User: A phenylalanine sits on a helix of the target, 3-deoxy-manno-octulosonate-8-phosphatase from unclassified Candidatus Dadabacteria. How does this 75-residue minibinder meet it?

Target: MIQKLRTDLVLKLSPIKLLIINADGLLTENQTAYDFQNQSFSNGQGVKDLKKLNVESIAISSKKSEALSSILNRLGIELLYQSVFQKEYLYTKLKFEHSVSDREIAYIGGELSDLSIINQVSFPVAPADAALEVKTKSYYVTYGSGENAVREVAELILKAKNHPNGFSK

Starting binder: SEAERELREFADELYRPGSPVWKLILKAGPFARRQGMSLESQLAFLQQLLGERADDPEYAEAARLVAELRREERQ

This is the structural model for those sequences.
Amino acid sequence: MIQKLRTDLVLKLSPIKLLIINADGLLTENQTAYDFQNQSFSNGQGVKDLKKLNVESIAISSKKSEALSSILNRLGIELLYQSVFQKEYLYTKLKFEHSVSDREIAYIGGELSDLSIINQVSFPVAPADAALEVKTKSYYVTYGSGENAVREVAELILKAKNHPNGFSK
Amino acid sequence: SEAERELREFADELYRPGSPVWKLILKAGPFARRQGMSLESQLAFLQQLLGERADDPEYAEAARLVAELRREERQ
């Protein structure tokens, strides 16, 4: 059975060239251990496949952590910005460096501090356990948390780019 | 606009045309303006971009001069 992708998601996701992930509160050792013990991590198409479709994935964090680097390496995310204190500056810098507009960016973030970027990007995403105001301002709320939230969004982008007209007969 | 002219004059007067510092100033300034940023925000963005490259003395000097422009703009 072929799964149909929502038409509005195809329109929002087809132009995406950059996936930005706020790892704070999302990619933690506790969540990773939980996902691993419950065999809930996905073996489907992932972040690594996004790069084949010219979609770069970038993680940002206010912290500096070797555990985060290990998680990101496993996910195939090679671009990490740590000790980020000015997310708006970094957002502007990433747009400049990658030559992308707000329309071409998907942003995953669950914190109140993400709202300034969430209000700018074309596809703001809140993880399932995000703050209520963040969920309310986001275009999409994932079913999962942690690495599963990242995988969920990556799969949506892959589907949209592989089926630009959505589901056809 | 007036801010774009000022940044161009700044780059042209102080740096060799075609040099990396000159190119960065002339690329980043108009970009920040096209994002709808205020002049203060444009200069702040440029200052931080230049400051990240401050291992090179020419970039460090450029960052300091942009900081001076920011102080003048605030007055």

Model: That residue is F96. The binder's L24, K27, A28 and F31 on helix 2 lie against it, as do F45 and L49 on helix 3. Nearby, the target offers Y89, T92, K93 and K95. None of these binders has been made or tested; all structures and binding effects are predictions. Each round edits the reference, the best design so far.

User: What does A to L at position 28 do to binding?

Model: Predicted binding becomes much weaker. A28 touches the target's F96, and with leucine no reliable complex emerges. The larger side chain may be hard to accommodate among these particular neighbours. The starting design remains the reference.

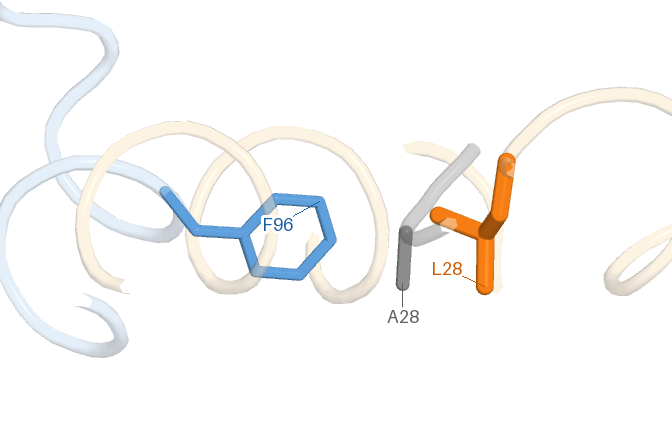
A to L at position 28 beside F96, with the old side chain gray, the new one orange and the target blue. In every panel, a dashed line is a polar contact in that particular model; the description keeps to bonds found in a majority of the models.

User: Is complex formation favoured by F to Q at position 45 with L to E at position 49?

Model: It is strongly disfavoured in the prediction, and both edits are dropped. F45 covers the target's Y89, T92, K93 and F96, while L49 rests on K93 and F96. The variant finds no dependable placement, plausibly because polar groups replace much of the hydrophobic surface.

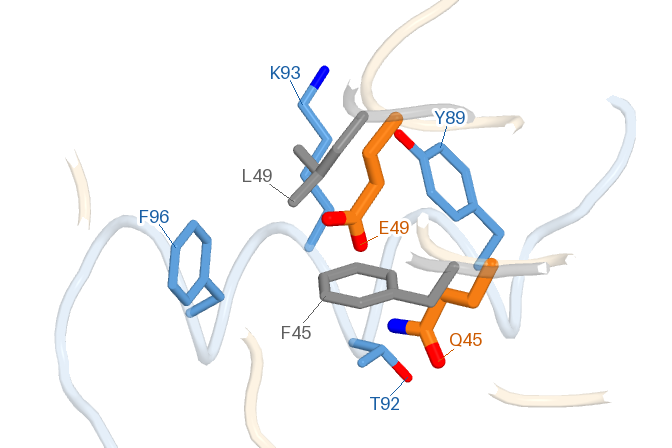
F to Q at position 45 and L to E at position 49, with the target's Y89, T92, K93 and F96.

User: Would L to M at position 24 with Q to E at position 35 leave binding unaffected?

Model: No, predicted binding rises sharply, making this the reference. Flexible methionine keeps leucine's contact with the target's F96. Q35's hydrogen bond to the target's K95 becomes a salt bridge, though E35 also lies near the like-charged D102.

Elsewhere, the binder's K27 gains a hydrogen bond to the F96 backbone and F31 reaches T92, while A28 eases off F96 and E52 loses its packing against K93. The charge pair may help, but neither edit can be credited alone.

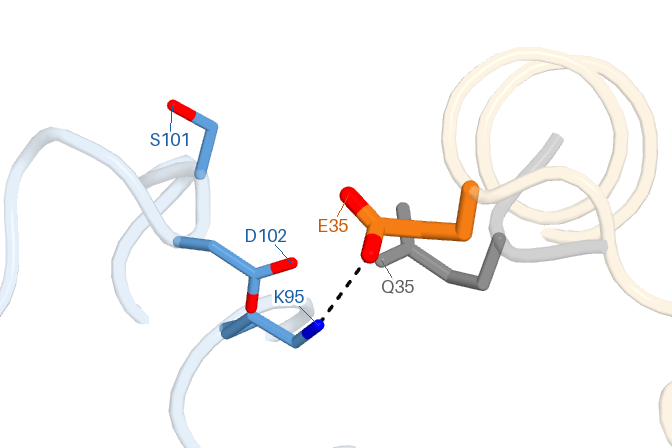
Q to E at position 35, with the target's K95, S101 and D102.

User: Is binding impaired by E to D at position 52?

Model: Yes, severely in the prediction, so glutamate stays. E52, on helix 3, lies against the target's Y89, hydrogen-bonds to it and forms a salt bridge with K93. Aspartate keeps the charge but is one carbon shorter, which may matter in this setting. No trustworthy pose is available to check that.

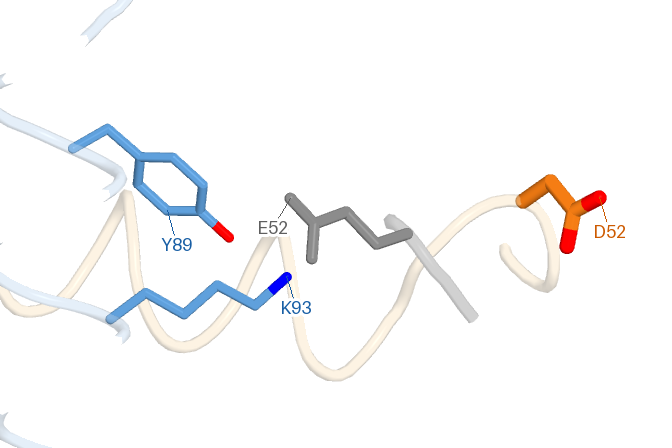
E to D at position 52, with the target's Y89 and K93.

User: Imagine K to R at position 27 together with E to D at position 52. How does affinity compare?

Model: Predicted affinity is far below the reference, which stands. K27 lies along the target's F96 and bonds to its backbone, while E52 holds Y89 and K93. The variant has no clear binding arrangement. Since aspartate alone already does this, little can be concluded about arginine.

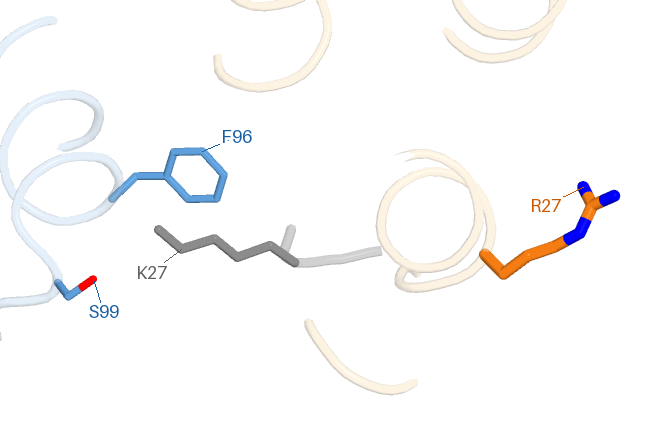
K to R at position 27, with the target's F96 and S99.

User: What follows from A to L at position 28 on the current reference?

Model: Predicted binding becomes stronger, and leucine is kept. A28 now only grazes the target's F96, whereas L28 sits against the ring. The same edit fares badly in the first round, so M24 and E35 appear to create a setting where the extra bulk is useful.

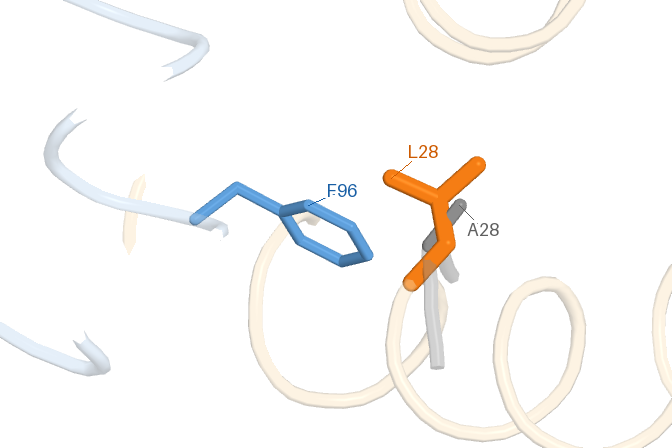
A to L at position 28, with the target's F96.

User: Does M to E at position 24 with R to M at position 53 favour the complex?

Model: The prediction heavily disfavours it, and neither edit survives. M24 contacts the target's F96, and R53, on helix 3, forms a salt bridge with the target's E97. No convincing complex remains. Placing a charge beside the ring and removing a charge pair could each contribute.

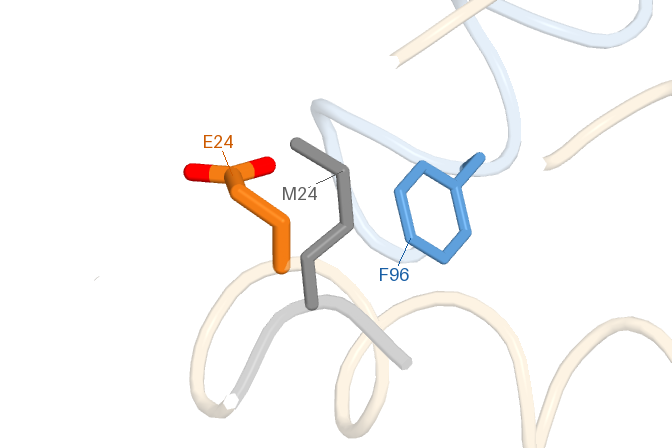
M to E at position 24, with the target's F96.

User: Is it true that F to L at position 31 makes no difference?

Model: No, predicted binding drops, so phenylalanine stays. F31 spans the target's T92, K95 and F96, but leucine reaches only F96. Hydrophobic character alone seems insufficient where a broad ring can cover several neighbours.

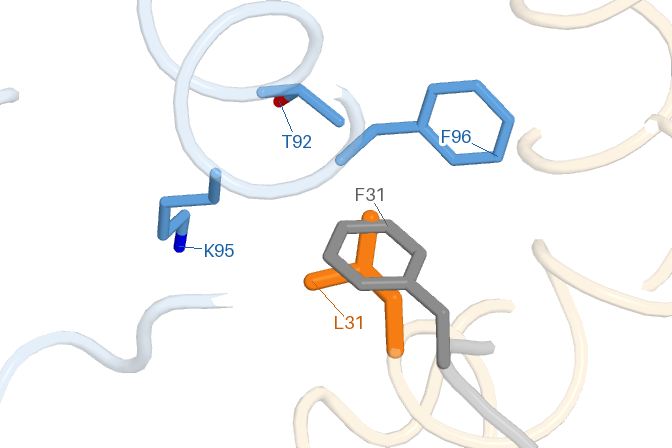
F to L at position 31, with the target's T92, K95 and F96.

User: Does M to Q at position 24 with F to E at position 45 impair binding?

Model: Yes, greatly, according to the prediction, and the reference holds. Both original side chains touch the target's F96, with F45 also covering Y89, T92 and K93. The variant cannot be placed with confidence. Polar groups probably pay too much to shed water here, though the two effects cannot be separated.

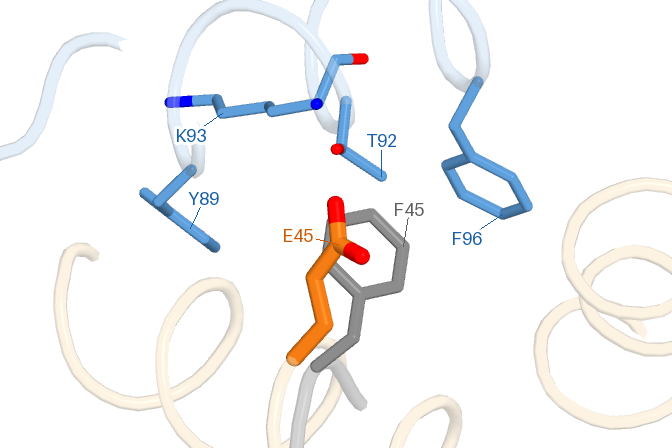
F to E at position 45, with the target's Y89, T92, K93 and F96.

User: Suppose the only differences are F to H at position 31 and F to T at position 45. Where does affinity land?

Model: Far lower than the reference in the prediction, so both are discarded. The two phenylalanines meet the target's T92 and F96 from separate binder helices. Their replacements give no credible pose, perhaps because smaller, more polar side chains cover that surface poorly.

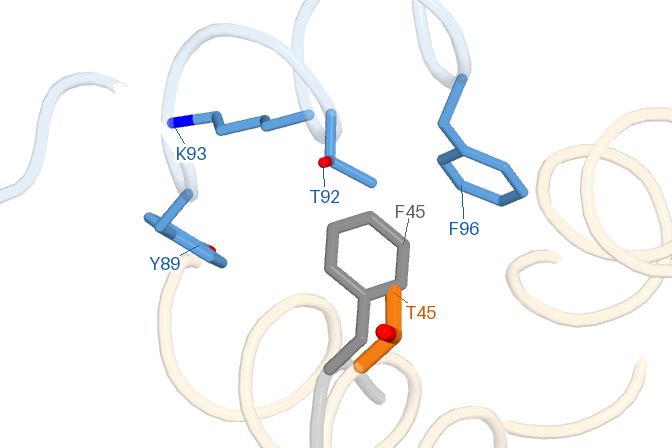
F to T at position 45, with the target's Y89, T92, K93 and F96.

User: What is the consequence of F to W at position 31 with L to A at position 49?

Model: Binding is predicted to become much weaker, and the reference is unchanged. W31 retains the contacts with the target's T92, K95 and F96. A49, however, gives up leucine's hold on K93 and F96 and merely brushes Y89. The binder's E35 also shifts its packing from K95 to S101. Losing leucine is the likelier cause, but tryptophan is not assessed alone.

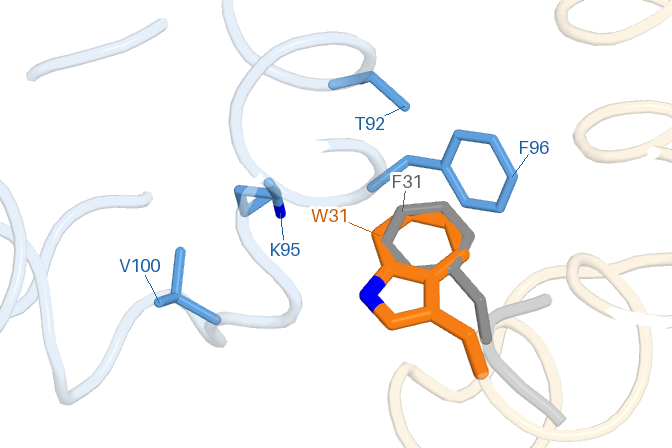
F to W at position 31, with the target's T92, K95, F96 and V100.

User: With L28 in place, is complex formation favoured by E to D at position 52?

Model: It is strongly disfavoured in the prediction, so E52 remains. Here glutamate rests against both Y89 and K93 of the target, with its hydrogen bond and salt bridge intact. The shorter side chain again yields no reliable complex.

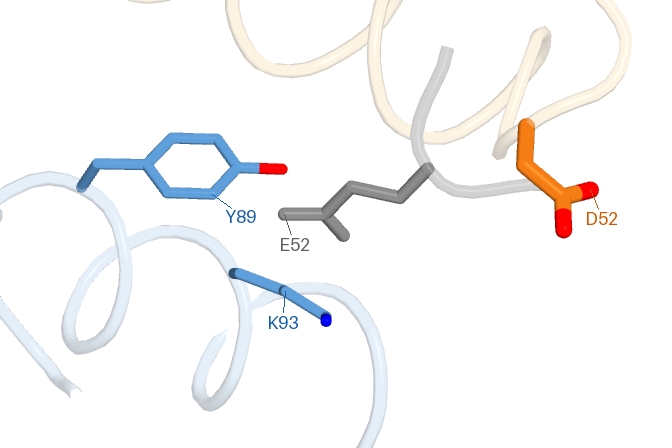
E to D at position 52, with the target's Y89 and K93.

User: Would L to M at position 26 with R to Y at position 53 leave binding as it is?

Model: No, predicted binding rises, and both edits carry forward. Position 26, on helix 2, has no lasting target contact with either residue. At position 53, the salt bridge to the target's E97 gives way to a tyrosine hydrogen bond. These contacts do not explain the gain, and either edit could be responsible.

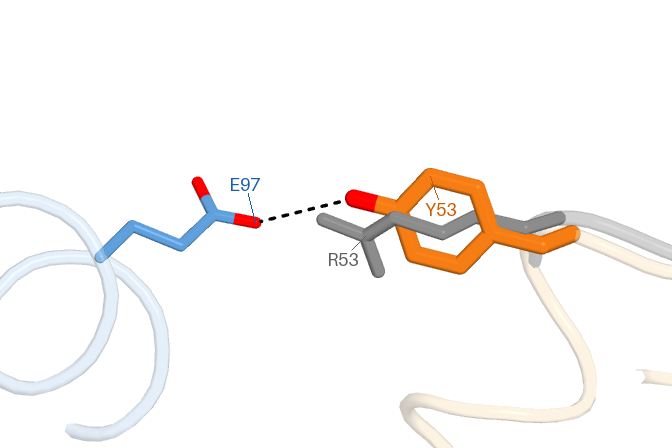
R to Y at position 53, with the target's E97.

User: Is binding impaired by K to V at position 27 with Y to H at position 53?

Model: Yes, the predicted loss is large, and both are set aside. K27 bonds to the target's F96 backbone and Y53 to E97, and the variant has no well-defined pose. Valine's side chain cannot make a hydrogen bond, and histidine may be too short to reach its partner.

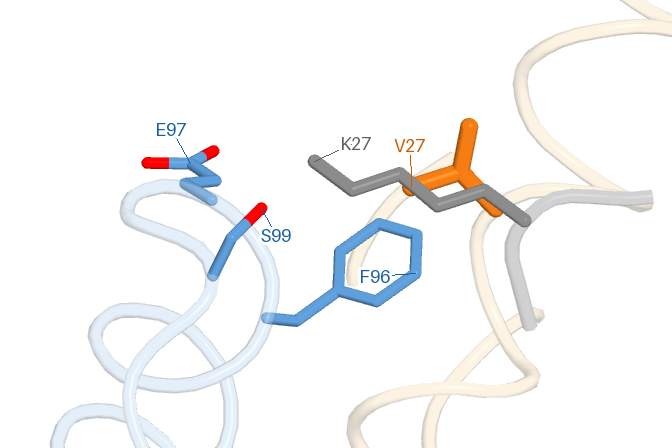
K to V at position 27, with the target's F96, E97 and S99.

User: Imagine the present reference with only E to D at position 52. How does its affinity compare?

Model: Predicted affinity is higher, and aspartate is adopted. D52 keeps the hydrogen bond and packing with the target's Y89 and the salt bridge with K93, although it no longer packs against that lysine. The binder's R34 gains contact with the target's S101. The reversal is not obvious from these contacts, but it follows the arrival of M26 and Y53, which may change how helix 3 settles.

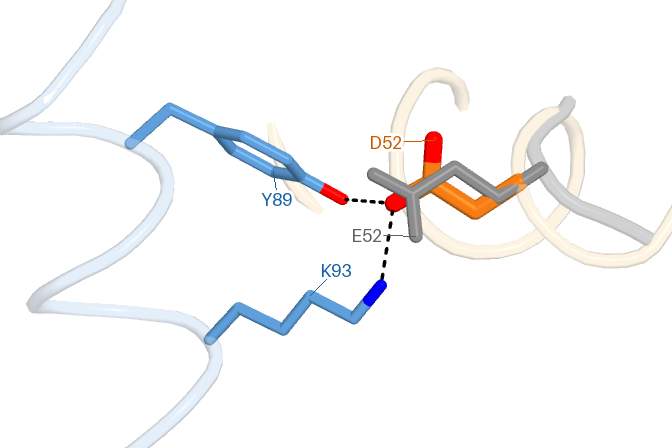
E to D at position 52, with the target's Y89 and K93.

User: Which design comes out best overall?

Model: That one, carrying M24, M26, L28, E35, D52 and Y53. It has a confidently modelled interface and is predicted to bind far better than the start.

Final binder: SEAERELREFADELYRPGSPVWKMIMKLGPFARREGMSLESQLAFLQQLLGDYADDPEYAEAARLVAELRREERQ

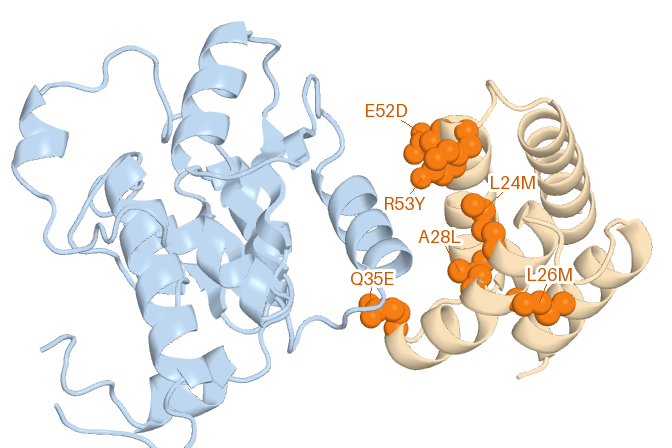
The final complex, with the target pale blue, the binder pale orange and side chains that differ from the start as orange spheres.

User: What does this target want from a binder?

Model: The predictions favour a hydrophobic cradle for the target's F96, built from the binder's M24, L28, F31, F45 and L49, with broad rings at positions 31 and 45. Around it they favour polar partners: K27 for the F96 backbone and S99, E35 for K95, an acid at position 52 for Y89 and K93, and a hydrogen-bond donor at position 53 for E97. The binder's Q48 and R34 also bond to Q86 and the V100 backbone, though neither is varied.

They argue against making the cradle polar or shrinking positions 31, 45 and 49, although most of that evidence comes from paired edits. Side-chain length at positions 28 and 52 depends on context: leucine and aspartate are favoured only once other edits are in place.